Scientist: The target is large ribosomal subunit protein uL23 from Lactobacillus acidophilus: MDARDIILRPVITEKSTNLMDDKKYTFDVLLTATKTQVRNAVEEIFDVKVKSVNIMNVRGKDKRVGRYTGKTARRRKAIVALTDDSNDIKIFQENTEDNK

The starting binder is this nanobody, numbered sequentially along its chain: EVQLVESGGGLVQPGGSLRLSCAASGRSFSFFALAWYRQAPGKGRELVAGITWLGGTKYADSVKGRFTISRDNAKNTLYLQMNSLRPEDTAVYYCAALEEPRHLLDDDPLGEYDYWGQGTLVTVSS

This is the structural model for those sequences.
Amino acid sequence: MDARDIILRPVITEKSTNLMDDKKYTFDVLLTATKTQVRNAVEEIFDVKVKSVNIMNVRGKDKRVGRYTGKTARRRKAIVALTDDSNDIKIFQENTEDNK
Amino acid sequence: EVQLVESGGGLVQPGGSLRLSCAASGRSFSFFALAWYRQAPGKGRELVAGITWLGGTKYADSVKGRFTISRDNAKNTLYLQMNSLRPEDTAVYYCAALEEPRHLLDDDPLGEYDYWGQGTLVTVSS
């Protein structure tokens, strides 16, 4: 299983953006992903050092369409904390060519 | 909401090349999973190629080595480079985008993509 297959997308919300100040980054991951798989994938893809991974399973919610009820899809989220000496994850940054 | 508009289709001889583009408007698709599908006359719609937000790619066996999917997030555009075209590549090609992927590209059923373009016709004929 390729590391790029495990990390599905970044989660960008007010809460997740605030966590970045603490070197914590939030991703949607495969429903079957383990903490170890997420750690290895993030370290390989982003060239960073992971301190810890917290996994959260987000349940589907009821959604009404006329008289019928369905559910939104289940999600698996990972909050990845980096070590103090790690590089930042650059995909959340603007184009670095605009640099100082 | 995202609107997708394909372009670049046309008539080409066997062995020729075409480059398809899919421009997105409304919202950035930088973090979406993206794909090209095609539908030949009288056939179902089938996956041609997919690409994750991190650049992981998947190709149908019938196009491997001939087609290349790519994305340019700065231009909010998805591409399909089609080389060594064959008559069996004749189809309407559709751009598709999925905002919240939950599984691998090769496991994505046709009906789970959030957004679809109108299609662009590719005809490969001598």

Colleague: All the structures and outcomes here are computed predictions, not experimental measurements.

Scientist: Should mutating the binder's arginine 102 to glutamate, in CDR3, be avoided?

Colleague: Yes, predicted binding drops. Arg102 rests against target Ala73 and Arg75, despite the latter's like charge. An acid might seem a better partner, but the mutant cannot be placed reliably on the target, so the cause is uncertain.

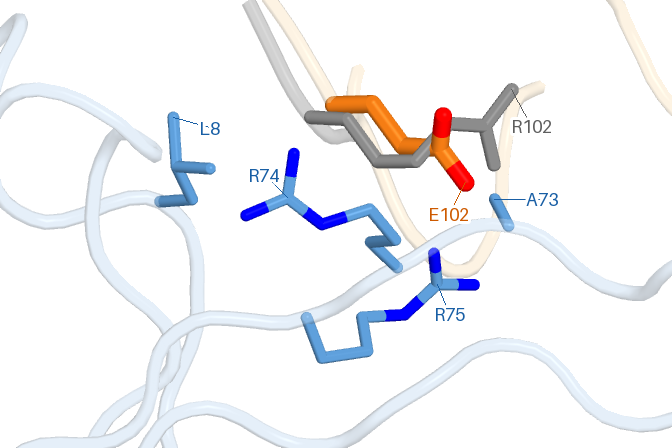
Arginine 102 (gray) to glutamate (orange), overlaid on the earlier pose, with target Ala73, Arg74 and Arg75 in blue. Throughout, dashed lines are the polar contacts of just the one model drawn; some don't hold up in repeat predictions, and the text doesn't count them.

Scientist: I'm thinking about glycine 56 to serine, in CDR2. Worth it?

Colleague: Probably, yes. A large gain in binding is predicted. Glycine only grazes target Arg4, whereas serine lies against it and hydrogen-bonds to Asp5. A small hydroxyl side chain seems to suit this charged stretch of helix. This mutant becomes the template for further mutations.

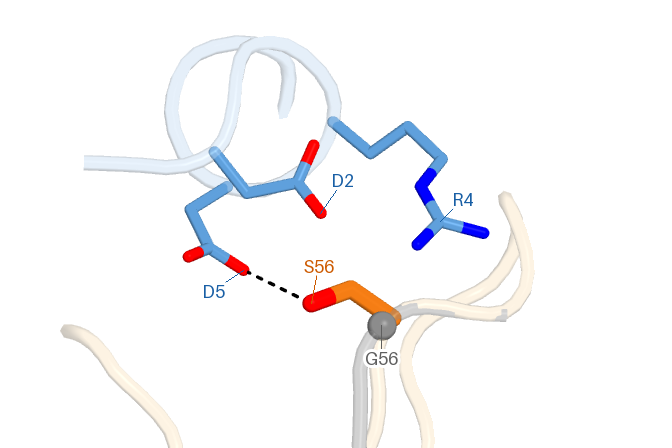
Glycine 56 to serine, with target Asp2, Arg4 and Asp5.

Scientist: If glycine 55 to phenylalanine were adopted next door, would it be worth keeping?

Colleague: Yes, modelled binding improves, and Phe55 joins the template. A marginal contact with target Arg4 becomes a backbone hydrogen bond. The ring shows no steady packing, so the benefit may come from restraining a flexible backbone.

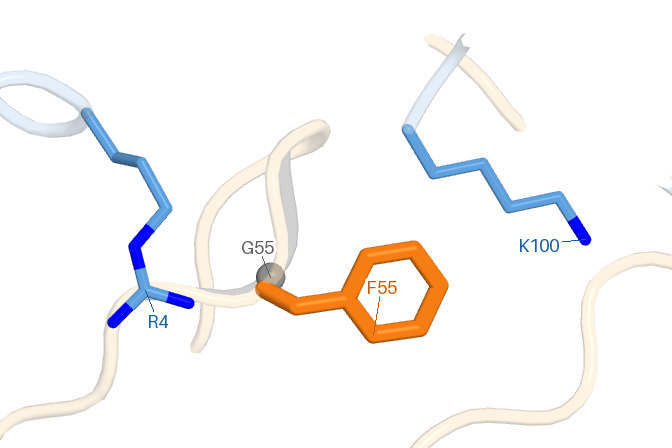
Glycine 55 to phenylalanine, with target Arg4 and Lys100.

Scientist: With phenylalanine 31 to leucine, in CDR1, would the binder hold on more firmly?

Colleague: No, it is predicted to hold far less firmly. Phe31 sits against target Pro10, Ile91 and Phe92, while leucine loses Ile91. The smaller, branched side chain probably covers this hydrophobic patch less well than a flat ring.

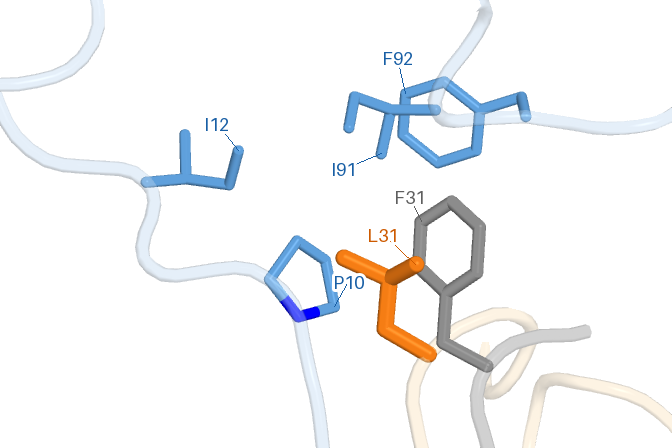
Phenylalanine 31 to leucine, with target Pro10, Ile91 and Phe92.

Scientist: Can I order tryptophan 53 to leucine, in CDR2, without worrying about losing binding?

Colleague: No, binding is expected to fall sharply. Trp53 hydrogen-bonds to the backbone of target Ile7 and Leu8 and nestles among Ile7, Arg9, Pro10, Phe27 and Phe46. The mutant has no dependable pose, but leucine lacks both the broad ring and its NH donor, which plausibly explains the loss.

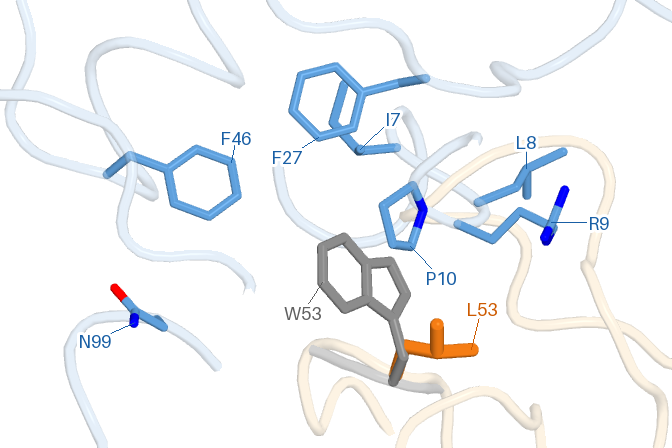
Tryptophan 53 to leucine, overlaid on the earlier pose, with target Ile7, Leu8, Pro10 and Phe46.

Scientist: Should phenylalanine 31 to tyrosine be avoided?

Colleague: Not necessarily; it's predicted to be neutral. Tyrosine keeps target Pro10 and Ile91, trades Phe92 for Ile12, and hydrogen-bonds to the Ile91 backbone. That bond may only repay the cost of taking a hydroxyl out of water. The template keeps Phe31.

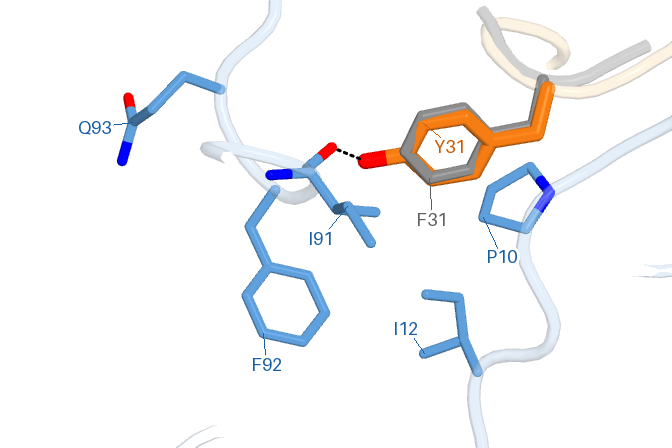
Phenylalanine 31 to tyrosine, with target Pro10, Ile12, Ile91 and Phe92.

Scientist: What about glutamate 99 to threonine, in CDR3? Worth it?

Colleague: Probably not; binding is predicted to fall a long way. Glu99 makes a backbone hydrogen bond with target Arg9, which threonine hardly reaches. The binder shifts: its Trp53 gains target Ile91, but its Glu100 and Leu104 lose their packing against Arg9 and Leu30, respectively. A side chain branching near the backbone may reshape the loop.

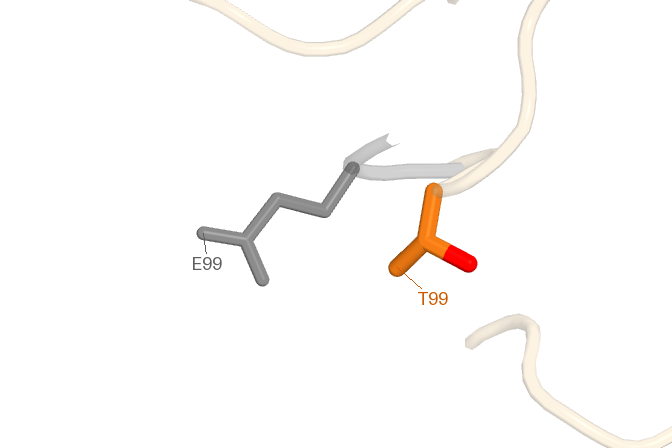
Glutamate 99 to threonine, with the old binder overlaid on the new pose.

Scientist: If serine 30 to arginine and glutamate 100 to arginine were adopted together, would they be worth keeping?

Colleague: Yes, computed binding improves, and both enter the template. In CDR1, Ser30 has no lasting contact, while Arg30 hydrogen-bonds to the backbone of target Ile91. In CDR3, position 100 swaps a salt bridge with target Arg75 for one with Asp28 and keeps its backbone bond to Arg75, though it now faces like charges on Arg9, Arg75 and Lys77. Binder Leu54 also loses target Ile7 and Phe46. Neither mutation can be credited alone.

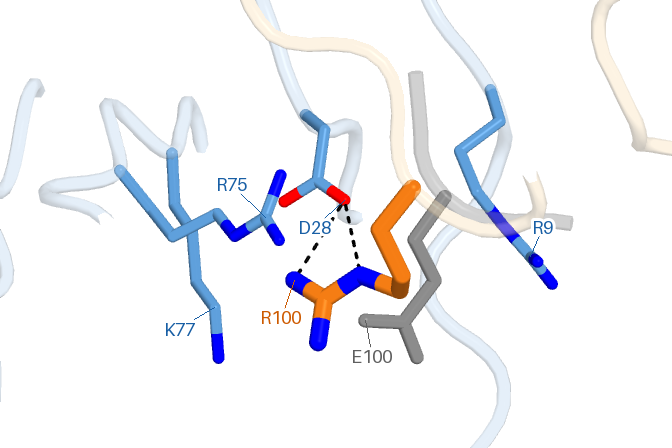
Glutamate 100 to arginine, with target Arg9, Asp28, Arg75 and Lys77.

Scientist: Would reverting phenylalanine 55 to glycine now give a firmer hold?

Colleague: No, a weaker one is predicted. The backbone hydrogen bond with target Arg4 fades to a glancing contact, again suggesting that glycine leaves this part of CDR2 too loose.

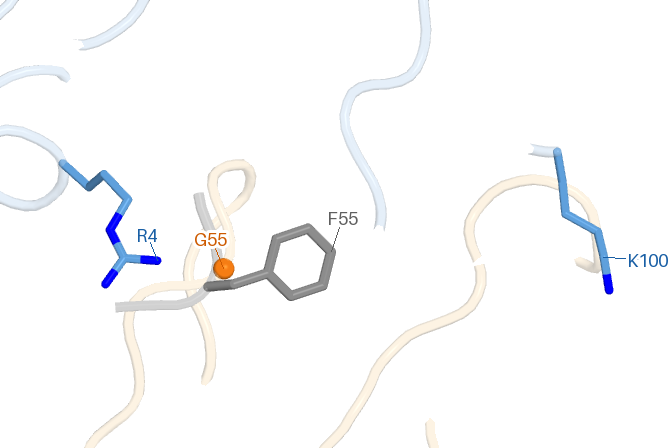
Phenylalanine 55 to glycine, with target Arg4 and Lys100.

Scientist: Can I order phenylalanine 31 to methionine without risking binding?

Colleague: No, a steep drop is expected. In this template Phe31 lies against target Pro10 and Ile12, and so does methionine, so the contacts don't explain it. Taken with leucine and tyrosine, the result suggests a need for an aromatic ring.

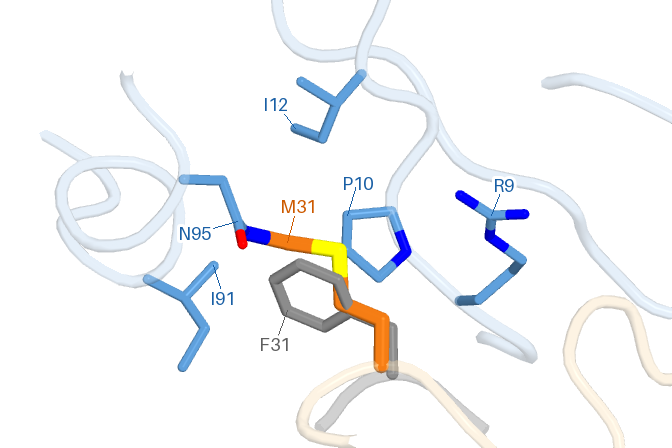
Phenylalanine 31 to methionine, with target Pro10, Ile12 and Ile91.

Scientist: Should arginine 30 to tyrosine be avoided?

Colleague: Yes, modelled binding drops. Tyrosine merely brushes target Ile91 and Gln93, giving up the hydrogen bond to the Ile91 backbone, and binder Trp53 stops packing against target Leu8. A long, flexible donor probably reaches that target loop more easily than a stiff ring.

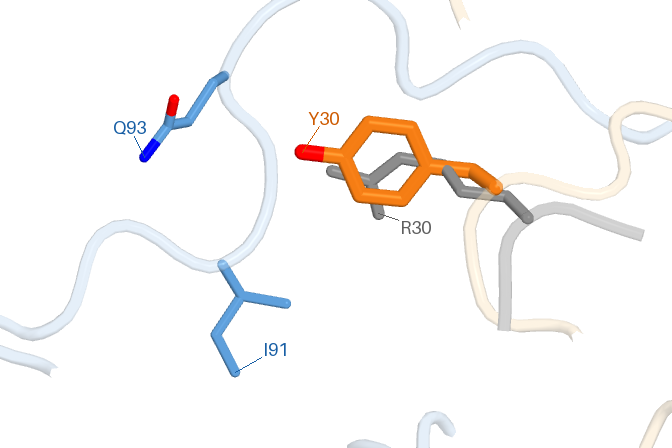
Arginine 30 to tyrosine, with target Ile91 and Gln93.

Scientist: I'm considering the binder's arginine 100 to tyrosine. Worth it?

Colleague: Not for binding; little change is expected, so Arg100 stays. Tyrosine leans on target Arg9 and gives up the Asp28 salt bridge and the Arg75 contacts. It also removes a positive charge from a positive neighbourhood, so the effects may cancel.

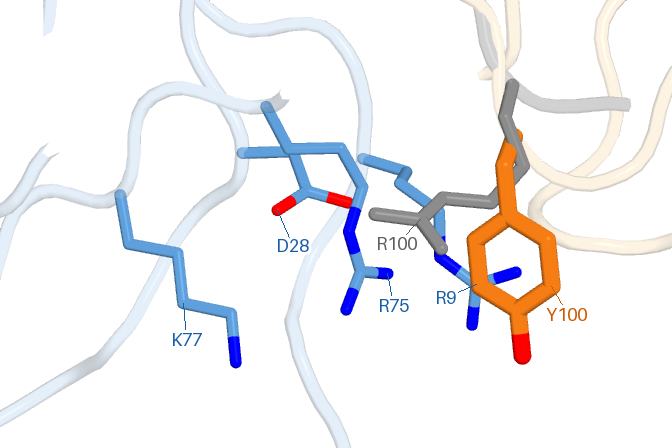
Arginine 100 to tyrosine, with target Arg9, Asp28 and Arg75.

Scientist: If serine 56 to tyrosine were adopted, would it be worth keeping?

Colleague: No, predicted binding declines greatly. Tyrosine spreads across target Asp2, Arg4 and Asp5 but loses serine's hydrogen bond to Asp5. Binder Phe55 and Arg100 lose their backbone bonds too, and Pro101 leaves target Leu8. The ring seems too bulky to let the binder seat properly.

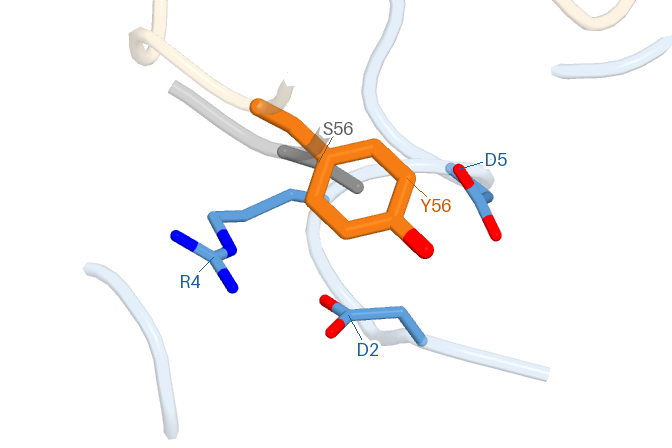
Serine 56 to tyrosine, with target Asp2, Arg4 and Asp5.

Scientist: With proline 101 to alanine, in CDR3, would the binder grip more firmly?

Colleague: No, far less firmly in the predictions. Proline rests on target Leu8, whereas alanine meets Arg9 and Asp28. Binder Arg30 loses its bond to target Ile91, and Arg100 loses its backbone bond and packing with target Arg75. Proline's rigidity likely holds the loop in shape.

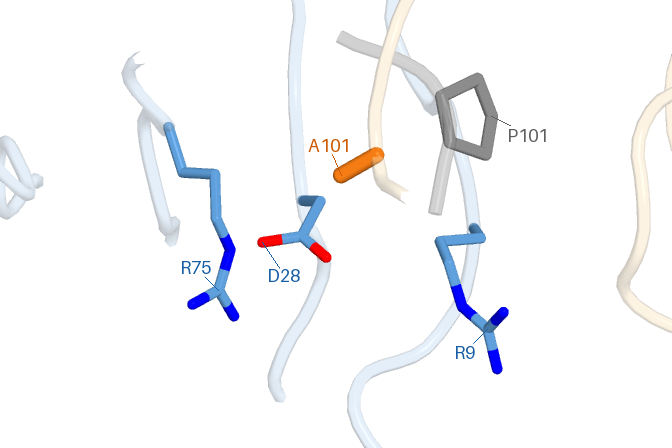
Proline 101 to alanine, the old binder overlaid on the new pose, with target Arg9, Asp28 and Arg75.

Scientist: Can I order arginine 100 to asparagine without losing binding?

Colleague: Yes, binding is expected to hold steady, though the template keeps arginine. Asparagine retains only the backbone bond with target Arg75, shedding both the salt bridge and the nearby like charges. As with tyrosine, lost attraction and relieved repulsion may balance.

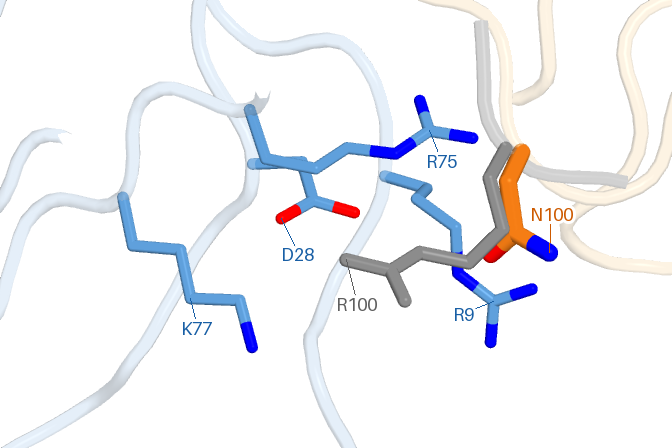
Arginine 100 to asparagine, with target Arg9, Asp28 and Arg75.

Scientist: Should arginine 102 to alanine be avoided?

Colleague: Yes, computed binding drops heavily. Alanine loses the packing against target Ala73 and Arg75 and only skims Leu8. Binder Arg100 also loses its salt bridge to target Asp28 and its packing with Arg75. Given the glutamate result, arginine's long reach seems to outweigh any charge repulsion here.

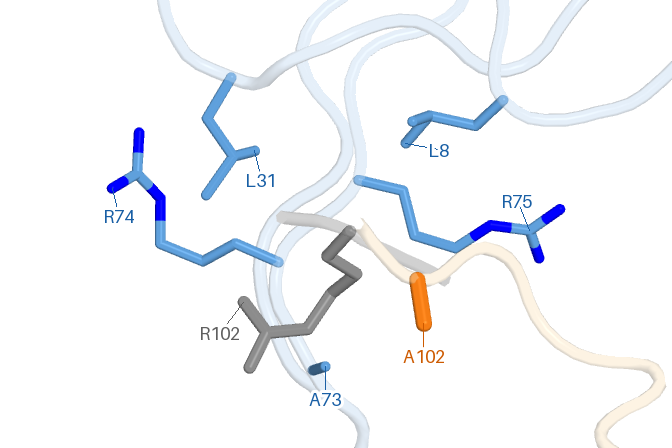
Arginine 102 to alanine, with target Leu8, Ala73 and Arg75.

Scientist: How about phenylalanine 31 to tyrosine together with phenylalanine 55 to glycine? Worth it?

Colleague: Probably not; a large loss of binding is predicted. Gly55 forfeits the backbone bond with target Arg4. Tyr31 keeps target Pro10 and Ile12 and bonds to the Ile91 backbone, while binder Arg30 loses its own bond there. Gly55 already hurts alone, and tyrosine's neutral result comes from a template without Arg30, so competition for Ile91 may add to the damage.

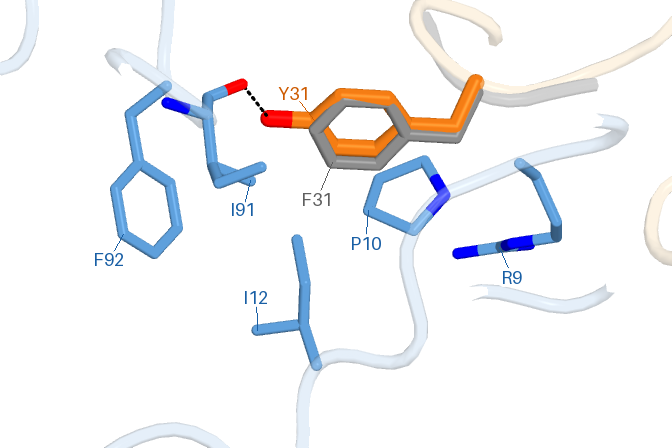
Phenylalanine 31 to tyrosine, with target Pro10, Ile12 and Ile91.

Scientist: If histidine 103 to valine were adopted in CDR3, would it be worth keeping?

Colleague: No, modelled binding declines steeply. Histidine makes only faint contact with target Leu8, Leu30 and Leu31, and valine has no stable contact. Yet binder Arg30 and Phe55 lose their hydrogen bonds, and Arg100 its salt bridge. The direct contacts explain little; histidine may support the loop's shape.

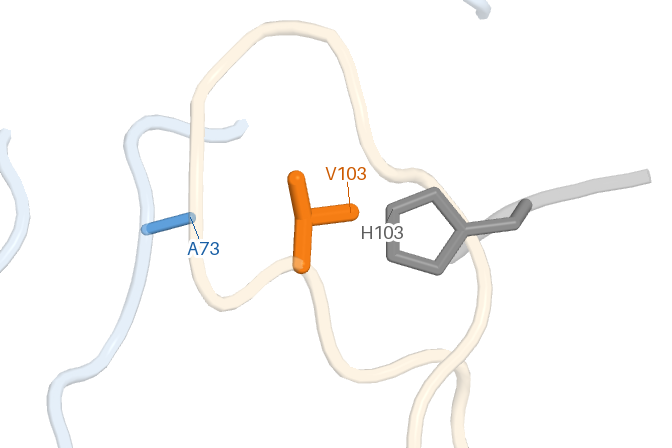
Histidine 103 to valine, the old binder overlaid on the new pose, with target Ala73.

Scientist: Which design ranks highest overall?

Colleague: The template carrying serine 30 to arginine, glycine 55 to phenylalanine, glycine 56 to serine and glutamate 100 to arginine. It is predicted to bind far better than the start, with a confidently modelled interface. Its sequence is: EVQLVESGGGLVQPGGSLRLSCAASGRSFRFFALAWYRQAPGKGRELVAGITWLFSTKYADSVKGRFTISRDNAKNTLYLQMNSLRPEDTAVYYCAALERPRHLLDDDPLGEYDYWGQGTLVTVSS

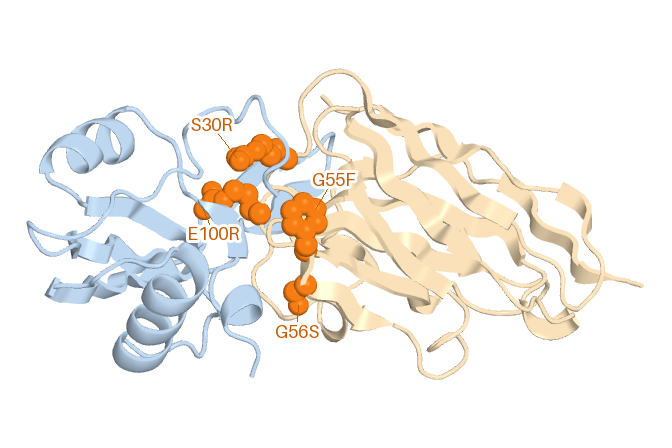
The whole final complex, target pale blue and binder pale orange, with side chains that differ from the start as orange spheres.

Scientist: So what does this target want from a binder?

Colleague: In CDR2, the predictions favor tryptophan at 53, which combines broad packing with hydrogen bonds to the backbone of target Ile7 and Leu8. Beside it, binder Leu54, Phe55 and a small, hydrogen-bonding Ser56 engage the target helix bearing Arg4 and Asp5. In CDR1, they favor an aromatic ring at 31 over target Pro10 and Ile12, and a long donor such as arginine at 30 for the Ile91 backbone.

In CDR3, they favor keeping Glu99, Pro101 and His103, probably for loop shape, and Arg102 for packing against target Ala73 and Arg75. Position 100 is more forgiving, with arginine, tyrosine and asparagine about equal.

They argue against leucine at 53, aliphatic side chains at 31, tyrosine at 30, glycine at 55 and bulk at 56. They also warn against replacing a CDR3 residue just because it sits near a like charge or makes little direct contact.